The target is a type II toxin-antitoxin system HigB family toxin: MHVISEKMLREFWVVHPDSEAPLRAWSRVVNQAKWKTFADVREAIPHADLVGDLTVFNIGENRYRLIVAVHTNRGKVFVRHVLTHPEYDRGQWKEKPSPPRHQSKTKAPQRKDKPE

The starting binder is a nanobody, numbered sequentially along its chain: EVQLVESGGGLVQAGDSLRLSCTASGRTSFPLQTAWFRQAPGKEREFVSVIDWINYQKDYADSVRGRFSISADSAKNTVYLQMNSLKPEDTAVYYCAVNLHLSYRYDREEDGYDHWGQGTQVTVSS

Computed backbone of the complex, before any changes:
Amino acid sequence: MHVISEKMLREFWVVHPDSEAPLRAWSRVVNQAKWKTFADVREAIPHADLVGDLTVFNIGENRYRLIVAVHTNRGKVFVRHVLTHPEYDRGQWKEKPSPPRHQSKTKAPQRKDKPE
Amino acid sequence: EVQLVESGGGLVQAGDSLRLSCTASGRTSFPLQTAWFRQAPGKEREFVSVIDWINYQKDYADSVRGRFSISADSAKNTVYLQMNSLKPEDTAVYYCAVNLHLSYRYDREEDGYDHWGQGTQVTVSS
Repeated sequence: MHVISEKMLREFWVVHPDSEAPLRAWSRVVNQAKWKTFADVREAIPHADLVGDLTVFNIGENRYRLIVAVHTNRGKVFVRHVLTHPEYDRGQWKEKPSPPRHQSKTKAPQRKDKPE
Repeated sequence: EVQLVESGGGLVQAGDSLRLSCTASGRTSFPLQTAWFRQAPGKEREFVSVIDWINYQKDYADSVRGRFSISADSAKNTVYLQMNSLKPEDTAVYYCAVNLHLSYRYDREEDGYDHWGQGTQVTVSS
């Protein structure tokens, strides 16, 4: 599986140095894994927890939580959050992401005065 | 290329405590697990304790549960085994080992570990 992004992990352990070894070990397991189902995730990392569409891992004893979206059909694991235990307990990571901002990519409605 | 060095062994009396250290040297891949095994004279090497580097989950052989405690200090690349309330039955050479494979499948067995230290002697007299 390809981890997107390992930069988020690095940014976290720069602030929380005791998370570096755990996060590197996690990343190594994931980078070599070929997961097809959540059962495969649990076989590789037995303490993985599925919460809705997200997978939660314990990092370091009870200090940190790593929250990812596993996309088995694309072979990718998207890092959504790396949180301290208090941040995780607040539950804000369960909230729907902010709606996409209004963007000009959307085409204008079809014109009424099409040529015949 | 991983080198493991155990230290902290010695001769103590029953009821005493010892702390063993296992220090990994070099810039190696981070292991999945580090474990302690021990081998008493005339016996097979047996599992003692293991710590998981992802979530620091710990496990112990039944014979040491409640008396031994495993811990890790990632800044020093070191794993400790705190051995309290030592008994003559704990007399053994203690080995640390690292699991560099990506599986927990054999984590209580010698075959689950790729690299071993040379061992440190612990002797507990009556």

Every structure and binding effect described here is a computational prediction, not a measurement.

## Trial 1: Ser29

Problem: Should arginine in place of the binder's Ser29 go into affinity maturation?

Solution: Yes, it is predicted to boost binding, and the variant becomes the parent. Both residues only graze the target's Arg28 from CDR1, so the contacts don't explain the gain.

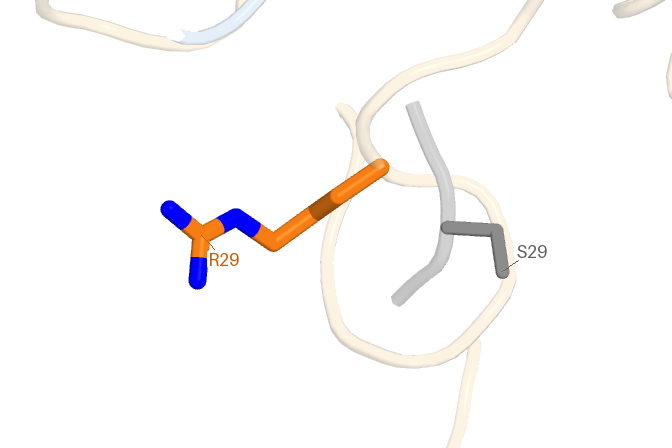
Arginine (orange) in place of Ser29 (gray), with the old binder overlaid on the new pose; target residues, blue in close-ups, are too distant to appear. Each close-up shows one of several predicted models, with close polar atoms joined by dashes; some don't hold up in repeat predictions, and the text doesn't count them.

## Trial 2: Pro31

Problem: Does threonine in place of the binder's Pro31 outperform the parent?

Solution: No, predicted binding is far worse. Pro31 just brushes the target's Ala25, and the variant has no reliable pose. Proline restricts the backbone, so its job may be to hold CDR1 in shape.

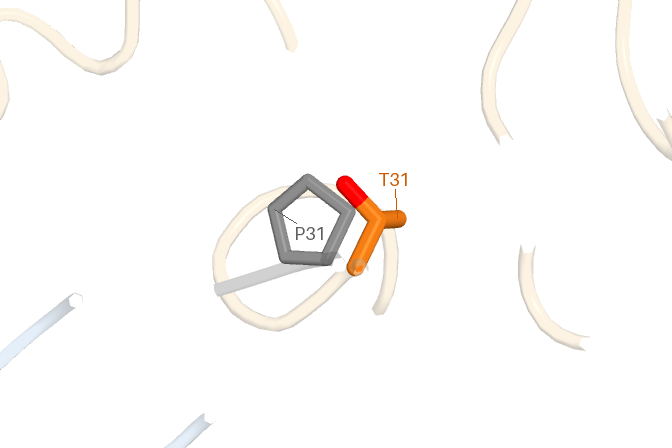
Threonine in place of Pro31, with no target residue close enough to draw.

## Trial 3: Leu32

Problem: With isoleucine in place of its Leu32, does the nanobody bind less or more avidly?

Solution: Far more avidly, by prediction, and this becomes the parent, keeping Arg29. In CDR1, Leu32 rests on the target's Val29, while isoleucine reaches both Val29 and Arg28.

Elsewhere, the binder's Ile54 gains the target's Ile45, and its Leu100 picks up packing against Arg28 and a backbone hydrogen bond to Gln32. The binder's Leu102 and Tyr104 let go of Arg28 and Pro46, respectively. Isoleucine branches closer to the backbone, which may suit this helical surface and let the neighboring loops settle.

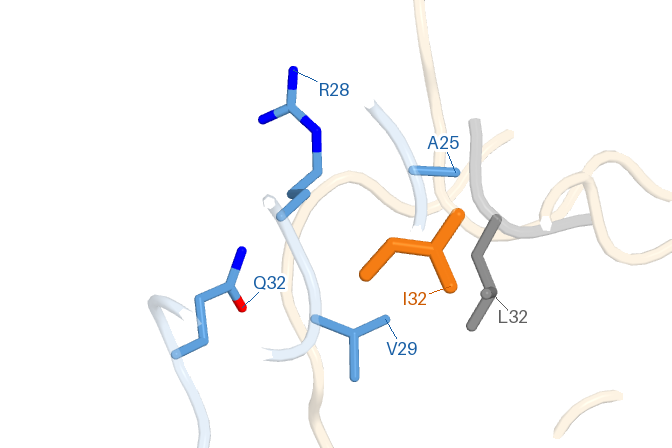
Isoleucine in place of Leu32, with the target's Ala25, Arg28, Val29 and Gln32.

## Trial 4: Ile54

Problem: Should tryptophan in place of the binder's Ile54 be carried forward?

Solution: No, it is predicted to undermine binding badly. From CDR2, Ile54 nestles against the target's Ala25, Trp26 and Ile45, with a backbone hydrogen bond to Gly60. Tryptophan keeps that bond but trades Ile45 for Val29. Next door, the binder's Asn55 loses the target's Asn58 and Glu61, suggesting that the bulky ring displaces the loop.

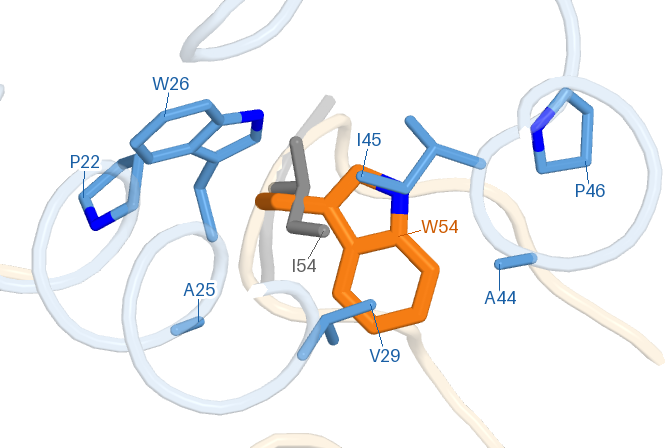
Tryptophan in place of Ile54, near the target's Ala25, Trp26, Val29 and Ile45.

## Trial 5: Ile54

Problem: Does threonine in place of the binder's Ile54 outperform the parent?

Solution: No, it falls far behind in predicted binding. Threonine keeps the target's Ala25, Trp26 and Gly60 but misses Ile45, and the binder's Asn55 slips off Asn58. It branches like isoleucine but is probably too short and polar for this hydrophobic patch.

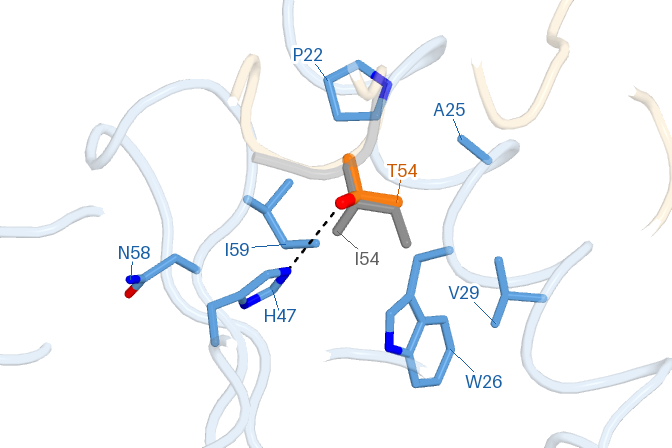
Threonine in place of Ile54, near the target's Ala25, Trp26 and Ile59.

## Trial 6: Leu100

Problem: With phenylalanine in place of its Leu100, does the nanobody bind less or more avidly?

Solution: About equally avidly, by prediction, so the parent stays. Both CDR3 residues lie against the target's Arg28 and make a backbone hydrogen bond to Gln32. Either hydrophobic group seems able to cover the arginine side chain. The binder's Tyr104 loses its packing on the target's Glu43 at no apparent cost.

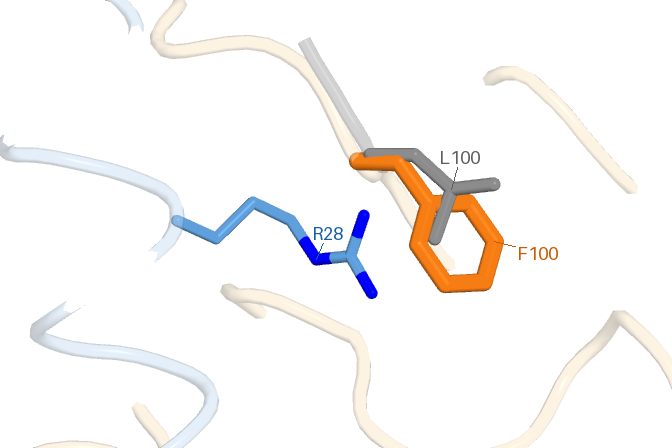
Phenylalanine in place of Leu100, beside the target's Arg28.

## Trial 7: Arg29

Problem: Should tyrosine in place of the binder's Arg29 go into affinity maturation?

Solution: No, it is expected to weaken binding. Arginine skims the target's Arg28, while tyrosine makes no lasting contact. Losing so faint a touch hardly accounts for the drop.

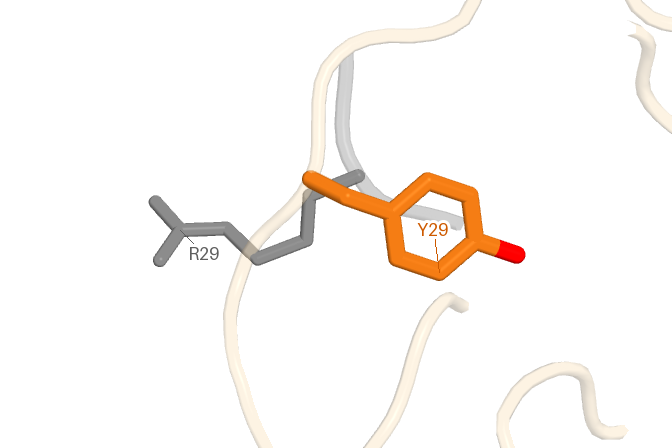
Tyrosine in place of Arg29, with no target residue close enough to draw.

## Trial 8: Ile54

Problem: Does leucine in place of the binder's Ile54 outperform the parent?

Solution: No, it underperforms in predicted binding, though less severely than tryptophan or threonine. Leucine retains the target's Trp26, Ile45 and the Gly60 bond, but swaps Ala25 for Ile59. The two side chains are isomers, so shape appears to matter alongside size and hydrophobicity.

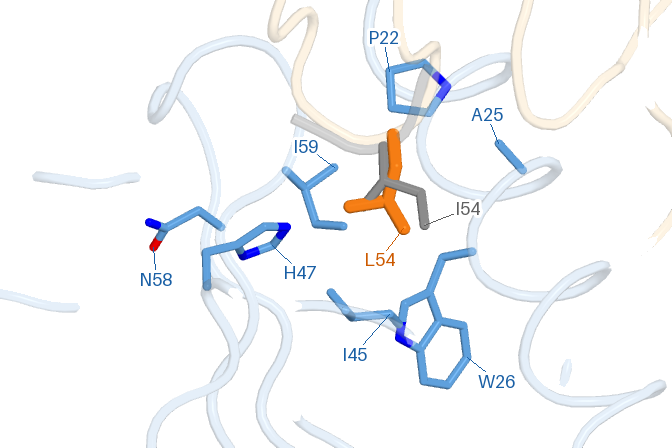
Leucine in place of Ile54, near the target's Ala25, Trp26, Ile45 and Ile59.

## Trial 9: Ile54

Problem: With tyrosine in place of its Ile54, does the nanobody bind less or more avidly?

Solution: Far less avidly, by prediction. Isoleucine's snug fit against the target's Ala25, Trp26 and Ile45 gives way to a pose too uncertain to read. As with tryptophan, a ring may simply be too bulky here.

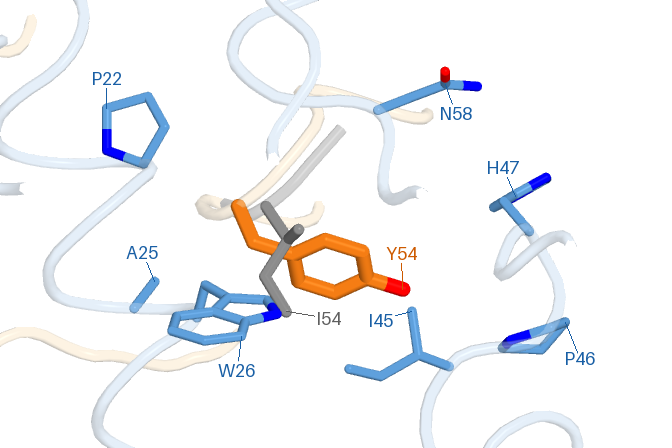
Tyrosine in place of Ile54, with the target's Ala25, Trp26 and Ile45.

## Trial 10: Leu100

Problem: Should alanine in place of the binder's Leu100 be carried forward?

Solution: No, it is predicted to reduce binding. Alanine gives up the packing against the target's Arg28, and its backbone hydrogen bond moves from Gln32 to Arg28. Since phenylalanine is tolerated, the position probably needs enough bulk to cover that arginine.

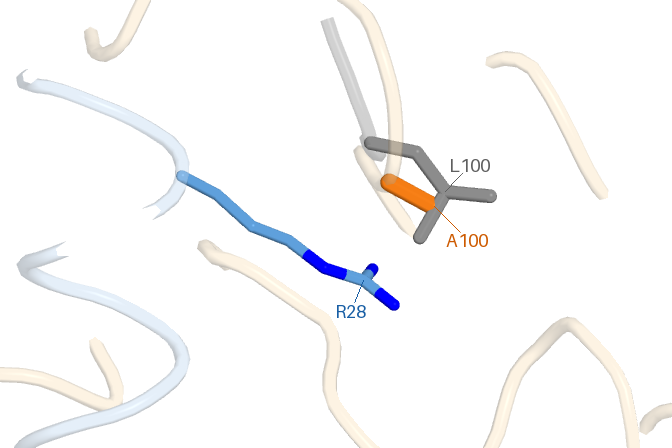
Alanine in place of Leu100, beside the target's Arg28.

## Trial 11: Trp53

Problem: Does tyrosine in place of the binder's Trp53 outperform the parent?

Solution: No, computed binding is far poorer. This CDR2 tryptophan leans on the target's Ala21, whereas the tyrosine variant finds no dependable pose. The larger ring may be needed to cover the small alanine or to brace the binder's loops.

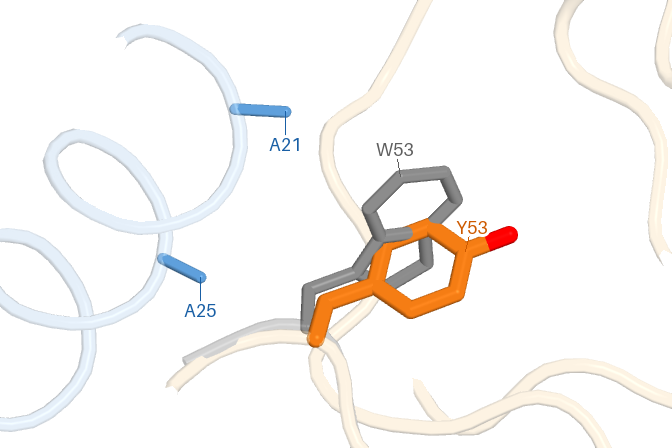
Tyrosine in place of Trp53, with the target's Ala21 and Ala25.

## Trial 12: Phe30

Problem: With leucine in place of its Phe30, does the nanobody bind less or more avidly?

Solution: Much less avidly, by prediction. From CDR1, Phe30 spreads across the target's Glu20, Ala21 and Arg24, with a backbone hydrogen bond to Arg28. Leucine keeps only the bond. The binder's Leu100 also leaves Arg28, while its Arg29 presses against that like charge. Leucine probably lacks the breadth to cover this stretch of helix.

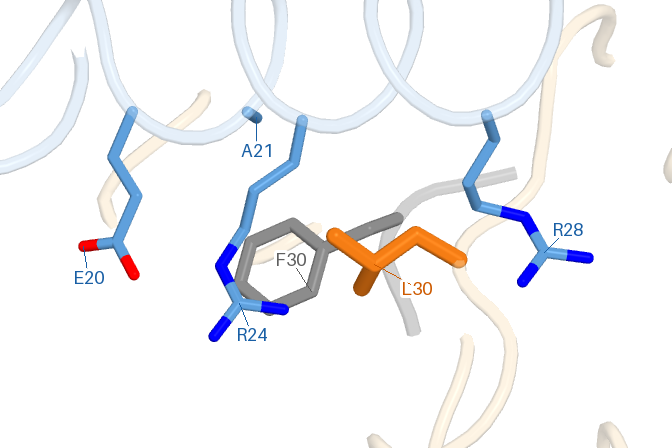
Leucine in place of Phe30, with the target's Glu20, Ala21, Arg24 and Arg28.

## Trial 13: Arg29

Problem: Should leucine in place of the binder's Arg29 go into affinity maturation?

Solution: It is optional, as predicted binding is about unchanged, and the parent keeps arginine. Leucine turns a glancing contact with the target's Arg28 into a backbone hydrogen bond. Positive charge thus seems unnecessary here, though the contacts leave it unclear why serine and tyrosine fare worse.

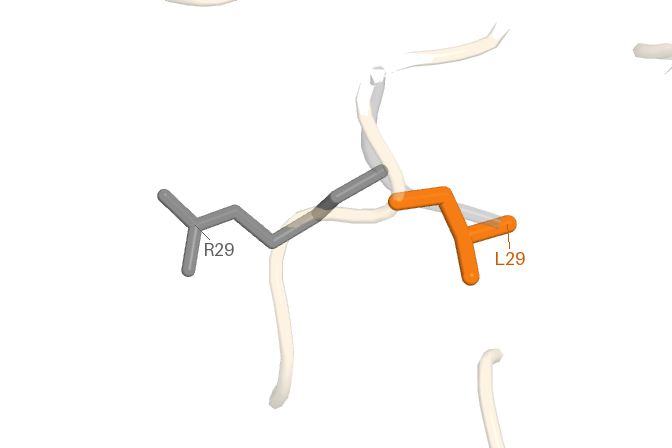
Leucine in place of Arg29, with no target residue close enough to draw.

## Trial 14: Leu102

Problem: Does isoleucine in place of the binder's Leu102 outperform the parent?

Solution: No, predicted binding is on par, and leucine stays. Both CDR3 residues sit against the target's Val29 and Gln32, with a backbone hydrogen bond to Gln32. Isoleucine also reaches Ala33 without evident benefit, so this spot seems relaxed about branching.

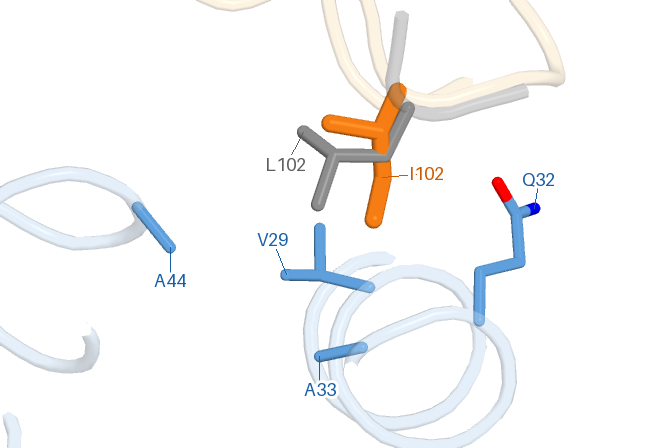
Isoleucine in place of Leu102, near the target's Val29, Gln32 and Ala33.

## Trial 15: Phe30

Problem: With isoleucine in place of its Phe30, does the nanobody bind less or more avidly?

Solution: Far less avidly, by prediction. Isoleucine holds the target's Ala21, Arg24 and the Arg28 bond, but exchanges Glu20 for Ala25. The binder's Leu100 also loses Arg28 and Gln32. Together with the leucine result, this suggests that a branched chain cannot stand in for a flat ring.

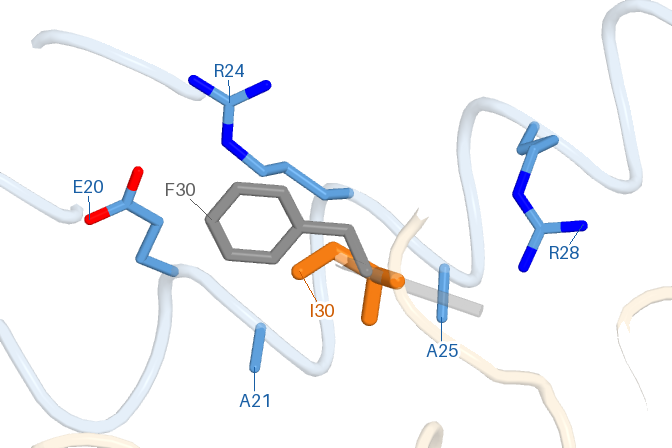
Isoleucine in place of Phe30, with the target's Glu20, Ala21, Arg24, Ala25 and Arg28.

## Trial 16: Asn55

Problem: Should leucine in place of the binder's Asn55 be carried forward?

Solution: No, it is expected to damage binding severely. This CDR2 asparagine rests on the target's Asn58 and forms a backbone hydrogen bond with Glu61, while the leucine variant has no trustworthy pose. Leucine may suit these polar surroundings poorly, or disfavor a turn that asparagine readily adopts.

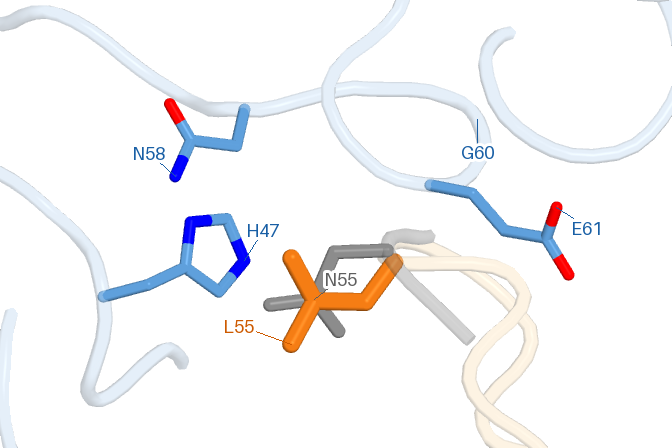
Leucine in place of Asn55, with the target's His47, Asn58, Gly60 and Glu61.

## Trial 17: His101

Problem: Does valine in place of the binder's His101 outperform the parent?

Solution: No, predicted binding is level, and histidine stays. Either CDR3 residue only skims the target's Gln32, which may explain the tolerance. The binder's Asn55 gains hydrogen bonds to the target's Glu61 and Asn62, without a clear payoff.

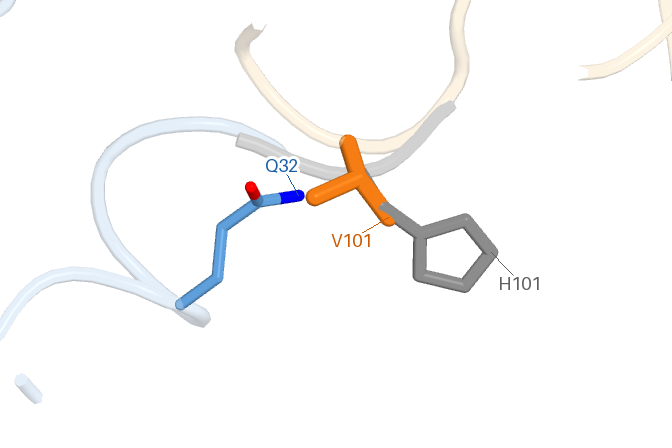
Valine in place of His101, beside the target's Gln32.

## Trial 18: Phe30

Problem: With tyrosine in place of its Phe30, does the nanobody bind less or more avidly?

Solution: About equally avidly, by prediction, so phenylalanine stays. Tyrosine preserves the contacts with the target's Glu20, Ala21, Arg24 and Arg28, and adds a hydrogen bond to Glu20. The ring appears to be what counts, while the new bond may only replace bonds to water.

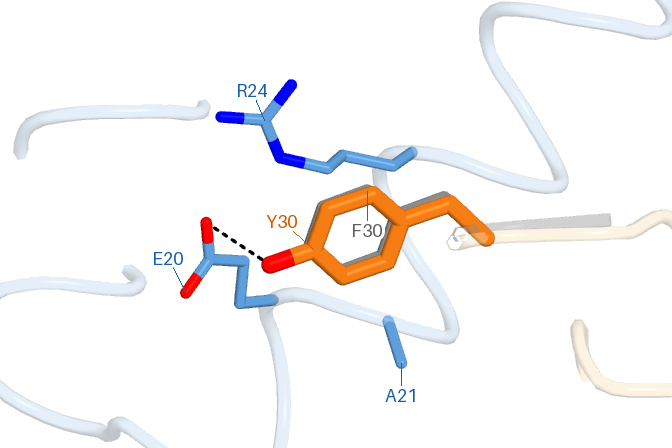
Tyrosine in place of Phe30, with the target's Glu20, Ala21 and Arg24.

## What the target wants

The best design carries arginine in place of Ser29 and isoleucine in place of Leu32. Its interface is confidently modelled, and its predicted binding is far better than the starting nanobody's.

Its sequence is: EVQLVESGGGLVQAGDSLRLSCTASGRTRFPIQTAWFRQAPGKEREFVSVIDWINYQKDYADSVRGRFSISADSAKNTVYLQMNSLKPEDTAVYYCAVNLHLSYRYDREEDGYDHWGQGTQVTVSS

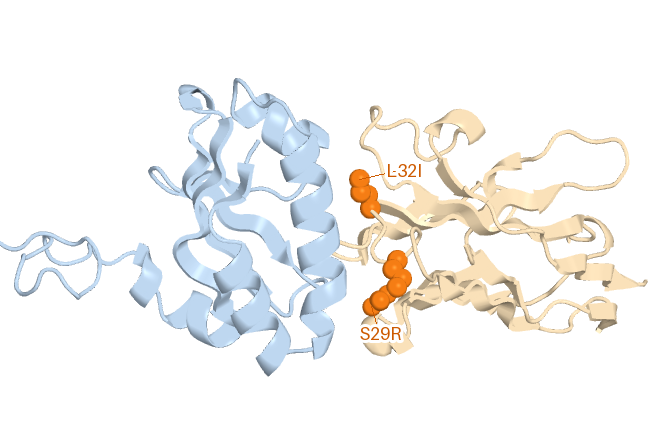
The final complex, with the target pale blue, the binder pale orange and the mutated side chains as orange spheres.

The predictions favor a binder that covers the target's helix from Glu20 to Gln32 with well-fitted hydrophobic side chains. In CDR1, that means phenylalanine or tyrosine at 30, proline at 31, and isoleucine at 32 against the target's Arg28 and Val29. Arginine or leucine serves at 29.

In CDR2, they favor Trp53 over the target's Ala21, Ile54 against its Ala25, Trp26 and Ile45, and Asn55 by its Asn58, with backbone bonds to its Gly60 and Glu61. The binder's Tyr56, Gln57 and Tyr104 also make contact but are untested. CDR3 is more forgiving, accepting leucine or phenylalanine at 100, histidine or valine at 101, and leucine or isoleucine at 102.

The predictions argue against removing the ring at binder position 30, shrinking 53 or 100, making 55 hydrophobic, or changing the size or branching at 54. An extra contact or hydrogen bond does not by itself improve predicted binding.